Shaping a minibinder for the ATP synthase epsilon chain

The target is the bacterial epsilon chain, a small subunit of the enzyme that makes ATP.

Target sequence: MRGMTLHLRNPSGYERFDGLTSFVAEDASGSFGLLPGHAWMMTALVAGLARFRVGEGDWRYLALPGGILSSTGGELTLCTRRYMLDTDFRRMGKLLAEVQRAEEETMGGIRESLHRLEEEMLRRLREIERGSEP

The site spans a set of strands, their adjoining loops and part of a helical region. Facing it is a 64-residue minibinder with two helices.

Starting binder sequence: MSEKEVAEQLRLFGQVLEAIKEFIKQVKKSSDLSGEEKDKAIKRAKKIAKIDSEDLKEFLKAIE

Structure prediction before any mutation:
Amino acid sequence: MRGMTLHLRNPSGYERFDGLTSFVAEDASGSFGLLPGHAWMMTALVAGLARFRVGEGDWRYLALPGGILSSTGGELTLCTRRYMLDTDFRRMGKLLAEVQRAEEETMGGIRESLHRLEEEMLRRLREIERGSEP
Amino acid sequence: MSEKEVAEQLRLFGQVLEAIKEFIKQVKKSSDLSGEEKDKAIKRAKKIAKIDSEDLKEFLKAIE
Repeated sequence: MRGMTLHLRNPSGYERFDGLTSFVAEDASGSFGLLPGHAWMMTALVAGLARFRVGEGDWRYLALPGGILSSTGGELTLCTRRYMLDTDFRRMGKLLAEVQRAEEETMGGIRESLHRLEEEMLRRLREIERGSEP
Repeated sequence: MSEKEVAEQLRLFGQVLEAIKEFIKQVKKSSDLSGEEKDKAIKRAKKIAKIDSEDLKEFLKAIE
């Protein structure tokens, strides 16, 4: 049985890992695992850790703020805003904190900007209903 | 929001939409799935695509 292929992608980069015998992650329904030749699914991962390995090798841990995972019979694609990868589980607490801190810095600015844009959008919609233009 | 942050967000939306399109294409072609399994998988992917598309529409309005 051939292993799975993971296509790990964010807006600025791409990594490929071949021969995965296991991929474990979490979505809103809980933790789940994927094995070669079984999964046909798409789901949204929650913030946290995923892990994968090749054969009987060491686990590789993946810290991410969330993402979209697609599996088509052993071809995995994971789209995420950012991630950090390490083989040392002991470091994953720090790596997850770093991912969360970076996400808060980016998303804090993005969330604040989106909130202001939403407020501006609502104001403009009210103005359009009254026939006014700013 | 910087031009870099906007570009990255748009690229992520595009990457997600391309992943969804490819997933649906491959599910439809699959010989491993029953019709019911195909319908369930496609329905889930379309739900994700709808949420992502709504977020993109809001984002595009906000930057214009």

All structures and binding effects here come from computational prediction, not laboratory testing. Each candidate is made from, and compared with, the working design, meaning the best so far.

1. What does L12I do in the binder's first helix, where leucine rests against target C79, T80 and R81? Result: It is predicted to be deleterious. Isoleucine keeps those neighbours and adds target P11, but the binder shifts. Branching close to the backbone may fit this spot poorly.

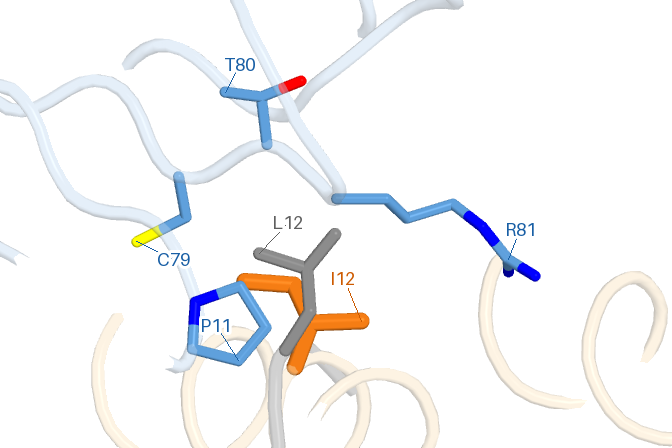
L12I near target P11, C79, T80 and R81, with the old binder overlaid on the new pose; the old side chain is gray, the new one orange and target residues blue. Dashes in these pictures mark polar contacts in a single prediction; only those that persist from model to model count as bonds in the text.

2. Binder Q26 lies against target W40 and T72, so what follows from Q26Y? Result: The prediction is strongly deleterious. No reliable binding arrangement emerges, perhaps because a rigid ring cannot settle where the flexible glutamine does.

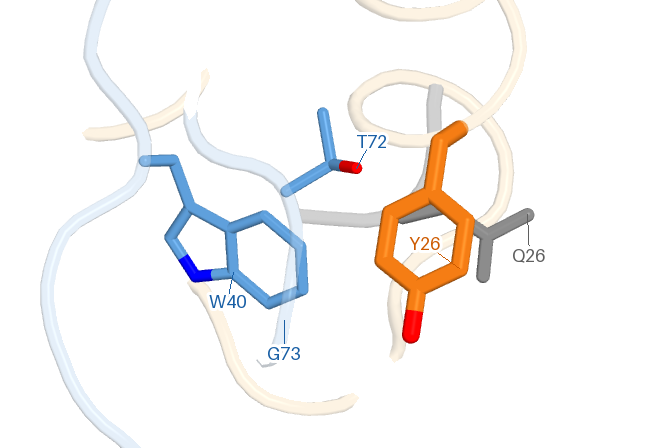
Q26Y with target W40, T72 and G73.

3. How do M1K, Q15T and V27N fare together? Binder M1 touches target I110, Q15 hydrogen-bonds to the backbone of target N10, and V27 meets target W40. Result: The trio is predicted to be strongly deleterious, and the binder's placement becomes uncertain. Making two nonpolar contacts polar could be costly, but no single substitution can be blamed.

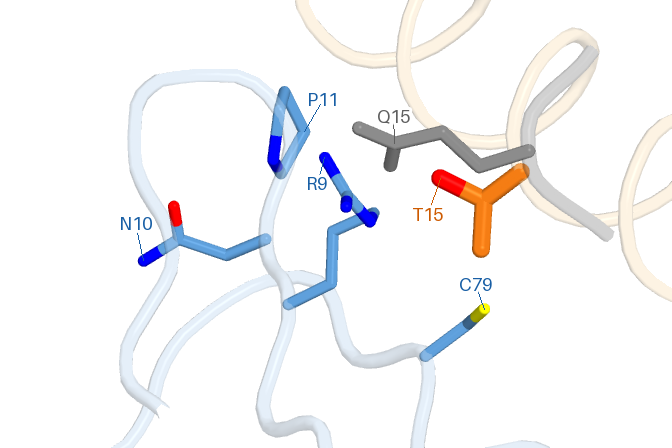
Q15T, overlaid on the earlier pose, with target R9, N10, P11 and C79.

4. What about A19Y, at a first-helix alanine that only grazes target M42 and C79? Result: A large deleterious effect is predicted. The complex cannot be modelled with confidence, which suggests too little room here for tyrosine.

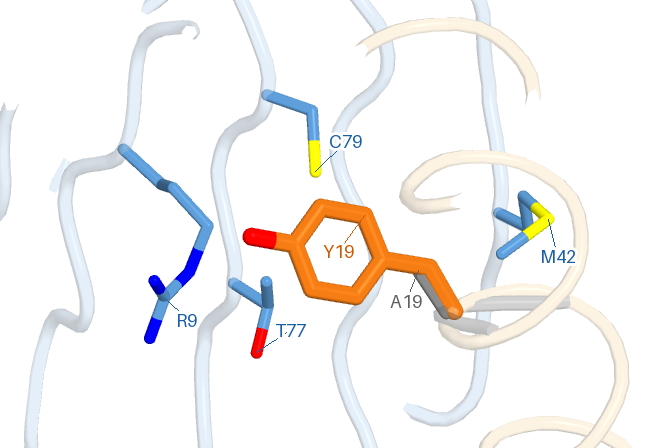
A19Y, overlaid on the earlier pose, with target R9, M42, T77 and C79.

5. What happens with L12E, F23V and K61L? Binder L12 meets target C79, T80 and R81, F23 meets target M41, M42 and T72, and K61 has no lasting partner. Result: This combination is predicted to be strongly deleterious, with no dependable docking. Burying a charge and removing a ring are both plausible causes, though they cannot be separated.

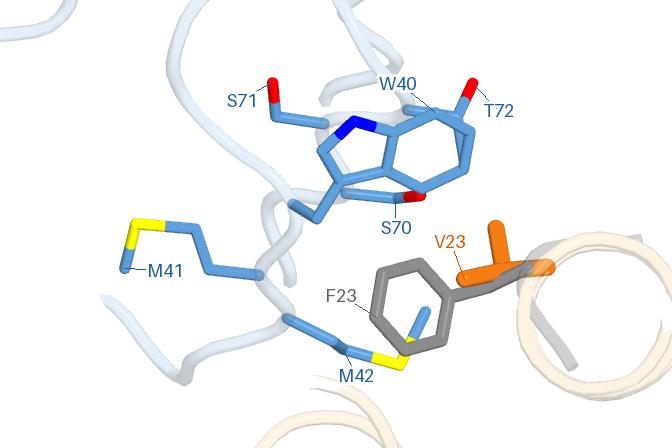
F23V, overlaid on the earlier pose, with target W40, M41, M42, S70, S71 and T72.

6. Binder A45, in the second helix, makes no consistent target contact; what does A45F bring? Result: It is predicted to be severely deleterious. The binder has no convincing placement. Contacts do not explain this, although the ring might crowd the binder's own fold.

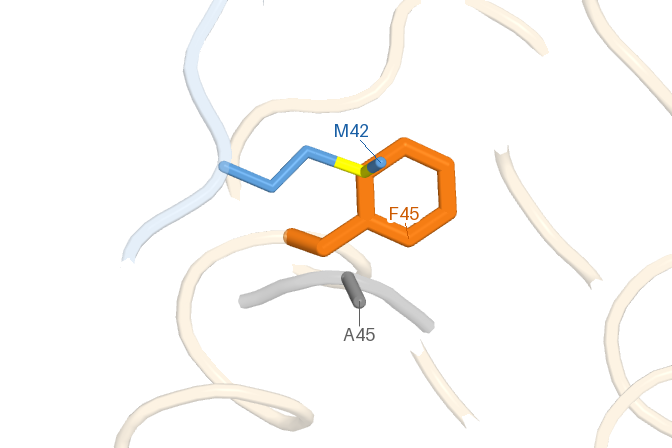
A45F, overlaid on the earlier pose, with target M42.

7. Binder D55, on the same helix, also lacks a regular partner, so what comes of D55E? Result: The substitution is predicted to be beneficial and enters the working design. Glutamate reaches L114 in the target's helical region. Its extra methylene probably supplies that reach, and glutamate generally suits helices better than aspartate.

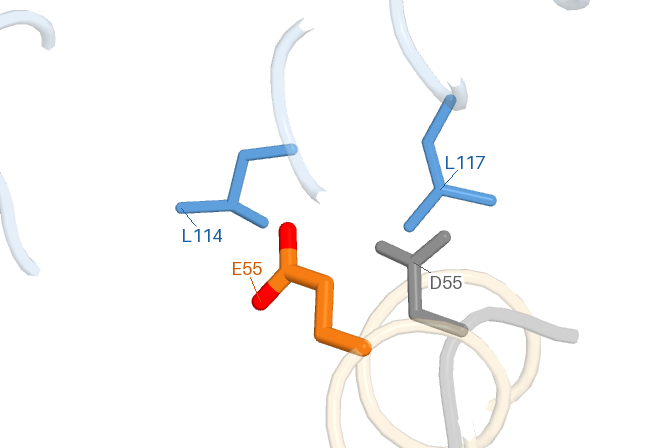
D55E with target L114 and L117.

8. How does S30D affect the binder's loop, where serine sits against target W40? Result: The predicted effect is strongly deleterious. Aspartate still touches W40, so the contacts offer no explanation. The loop may depend on something particular to serine.

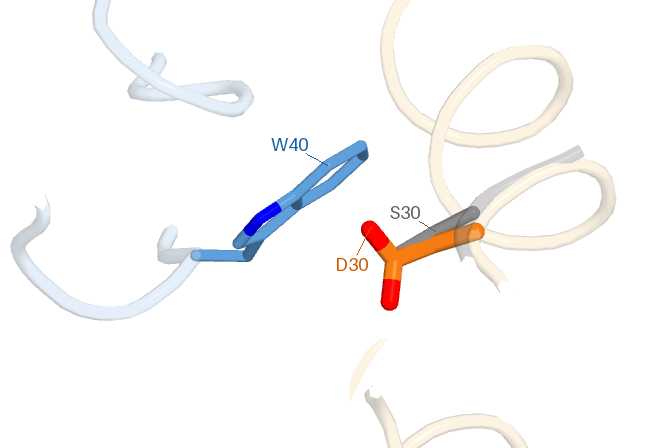
S30D with target W40.

9. What follows from Q9M, when binder Q9 hydrogen-bonds to target R81 and touches target M107 and I110? Result: It is predicted to be deleterious. Methionine meets target L114 instead. Elsewhere, binder R44 gains a salt bridge to target E129, while binder K47 and I51 reach target I128 and R124. These gains apparently fail to replace the glutamine's contacts, including a hydrogen bond methionine cannot match.

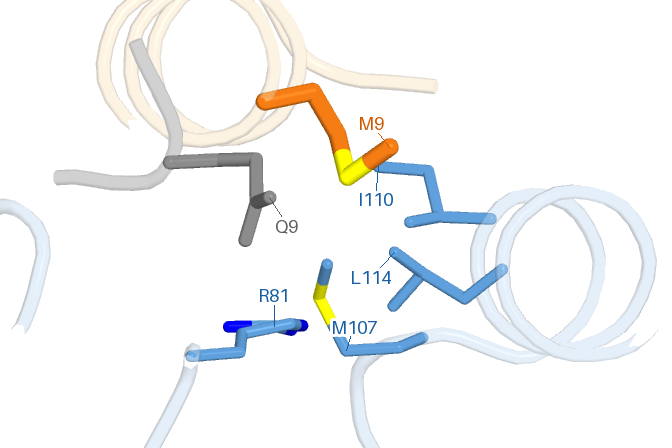
Q9M with target R81, M107, I110 and L114.

10. Returning to the binder serine beside target W40, what does S30R do? Result: The prediction is strongly deleterious, leaving the binding arrangement unresolved. Both charges now fare badly here, so the sign of the charge is unlikely to be the issue.

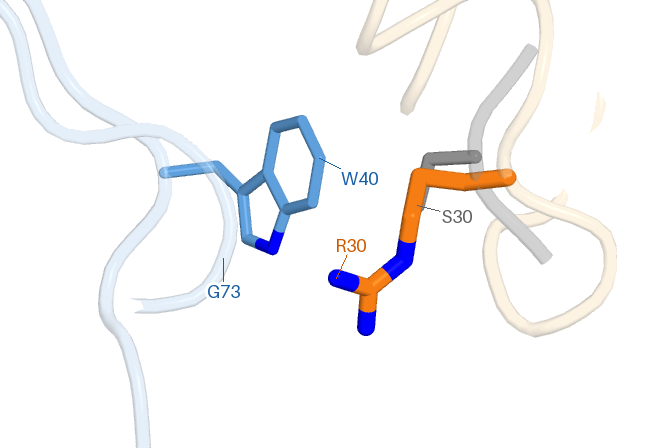
S30R with target W40 and G73.

11. What is the effect of E5D, near the binder's start, where glutamate leans on target T106? Result: It is predicted to be neutral, and the working design stays. The shorter aspartate only brushes T106, suggesting that this contact contributes little.

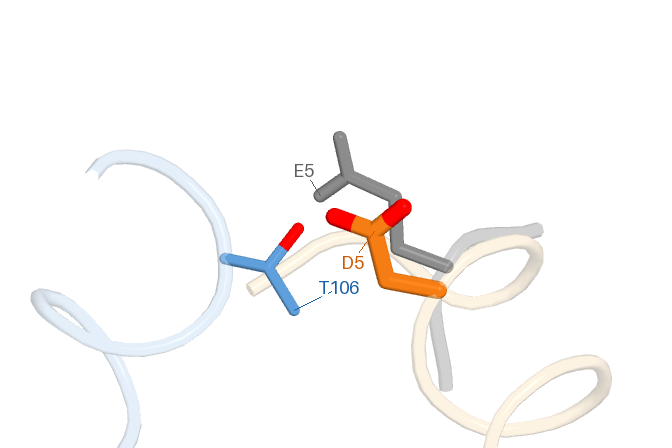
E5D with target T106.

12. And S30A, which removes the hydroxyl from the binder serine touching target W40? Result: This is predicted to be strongly deleterious, with no trustworthy placement. Since alanine is small and uncharged, bulk and charge cannot explain all three replacements. Serine's hydroxyl may help shape the turn out of the first helix.

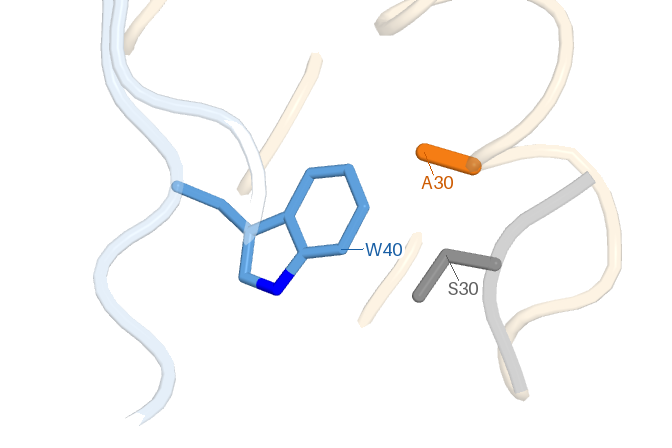
S30A, overlaid on the earlier pose, with target W40.

13. What does Q15N do to a binder side chain that hydrogen-bonds to the backbone of target N10? Result: The predicted effect is neutral, so it is not kept. The binder shifts, and asparagine rests on target C79 instead. The hydrogen bond seems dispensable when another contact is available.

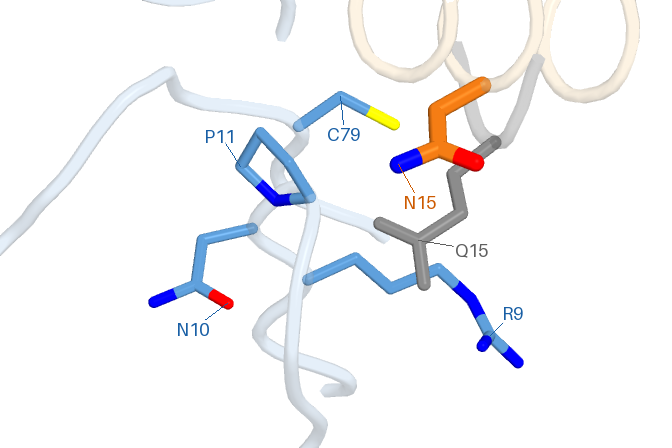
Q15N with target R9, N10, P11 and C79.

14. Binder loop residue D32 touches and hydrogen-bonds to target H38; how does D32F fare? Result: It is predicted to be neutral and is not adopted. The binder repositions, with phenylalanine just skimming target W40. The link to H38 therefore appears inessential.

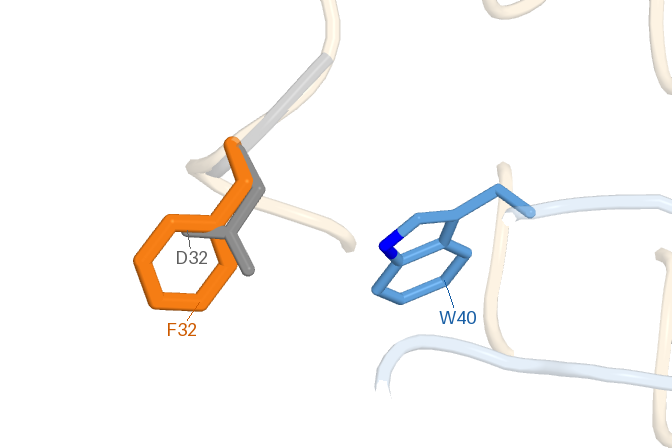
D32F near target W40, with the old binder overlaid on the new pose.

15. What comes of combining E8A, F23W and L33F? Binder E8 touches target P11, F23 contacts target W40, M41, M42 and T72, and L33 adjoins target W40. Result: The set is predicted to be strongly deleterious. No credible complex emerges. Two enlarged side chains may overcrowd W40, but none of the substitutions is tried alone.

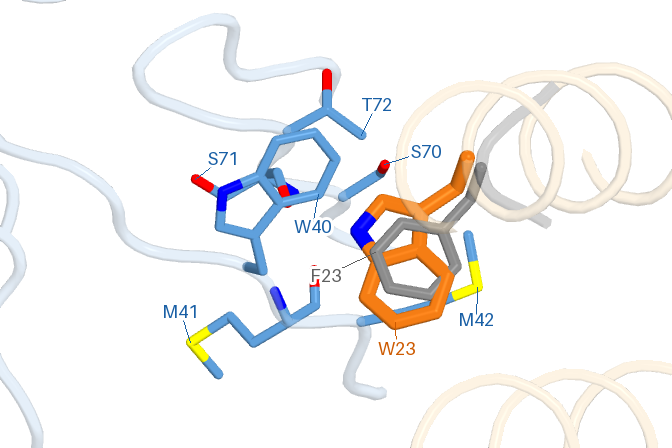
F23W, overlaid on the earlier pose, with target W40, M41, M42, S70, S71 and T72.

16. What does L12Y do at the binder leucine resting on target C79, T80 and R81? Result: A beneficial effect is predicted, and Y12 joins E55 in the working design. Tyrosine keeps all three contacts, while binder E55 gains a salt bridge to target R81. A flat ring may cover this surface better than leucine or isoleucine, and could help position the arginine.

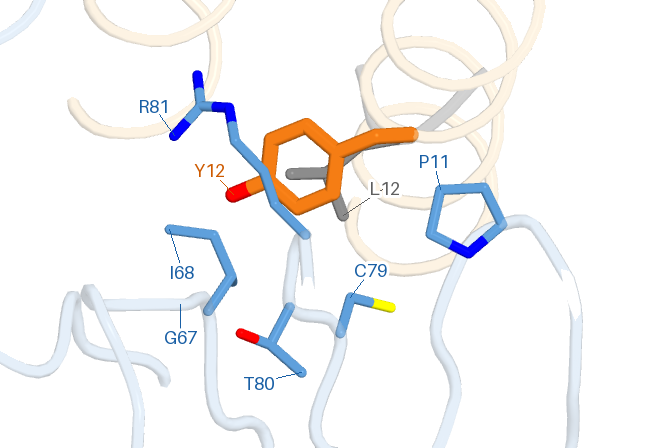
L12Y with target P11, G67, I68, C79, T80 and R81.

17. How do E5Q, E8D and D52Q fare together? Binder E5 now lightly touches target T106, E8 meets target P11, and D52 has no persistent partner. Result: The group is predicted to be beneficial, and all three are carried forward. Q5 sits more fully against T106, D8 retains P11, and Q52 reaches target I68. Neutral amides may suit these uncharged neighbours better than acids do, but the credit cannot be divided.

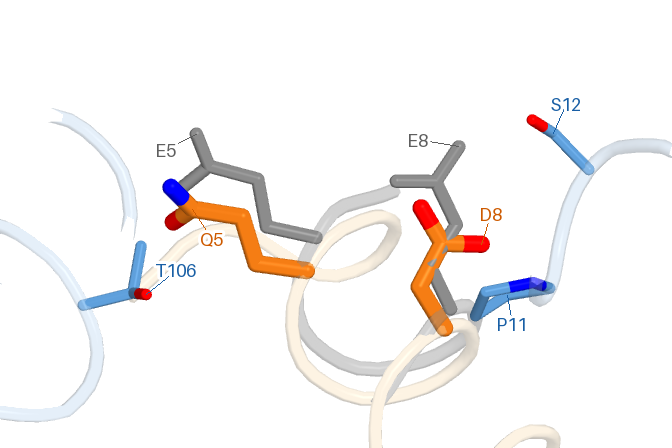
E8D and E5Q with target P11, S12 and T106.

18. What follows from F13Y, at a first-helix phenylalanine in marginal contact with target R81? Result: It is predicted to be neutral, leaving the working design unchanged. Tyrosine hydrogen-bonds to R81, but this may add little because binder Q9 and E55 already engage that arginine in the working design.

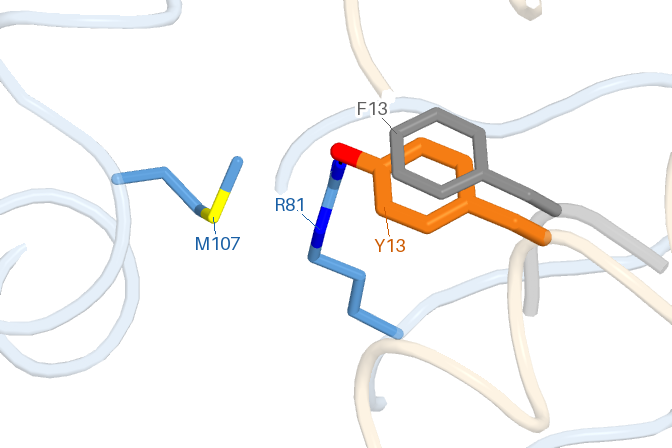
F13Y with target R81 and M107.

The best design overall is candidate 17, carrying E5Q, E8D, L12Y, D52Q and D55E. It is predicted to be far better than the start, and its interface is modelled with confidence.

Final binder sequence: MSEKQVADQLRYFGQVLEAIKEFIKQVKKSSDLSGEEKDKAIKRAKKIAKIQSEELKEFLKAIE

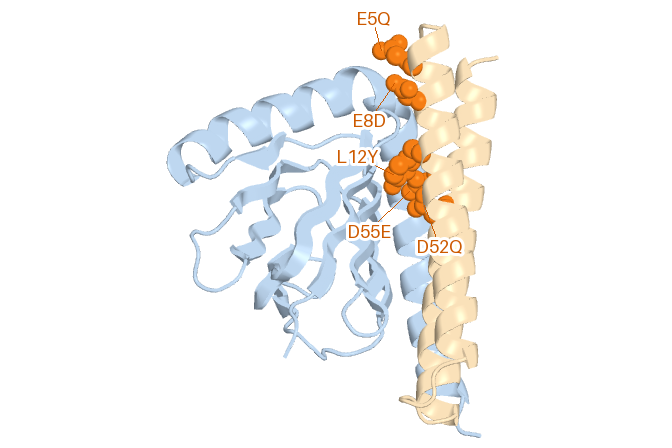
The final complex, with the target pale blue, the binder pale orange and side chains that differ from the start as orange spheres.

What does this target want? Around target C79, T80 and R81, the predictions favor tyrosine at binder position 12, a hydrogen-bonding glutamine at 9 and glutamate at 55 to pair with the arginine. On the neighbouring strands, they favor keeping the nonpolar binder residues V16 against target I68, I20 against target M42, and F23 across target W40, M41, M42 and T72. Binder Q26, V27, S30 and L33 also surround W40. Of these seven, only Q26 and S30 are changed alone, so support for the others is indirect.

In the final model, the binder's second helix adds a broad surface. Its R44 hydrogen-bonds to target T43 and the M42 backbone, and its I48 and Q52 meet target I68. Binder K47, K50, I51, E54, E55, E58, F59 and A62 line the target's nonpolar helical residues from I110 to L125, suggesting that long or hydrophobic side chains suit this face.

The predictions argue against bulky rings at binder positions 19, 26 and 45, isoleucine at 12, methionine at 9, and replacing the serine at 30. Positions 5, 13, 15 and 32 appear more forgiving. An added contact alone is no guarantee of stronger predicted binding.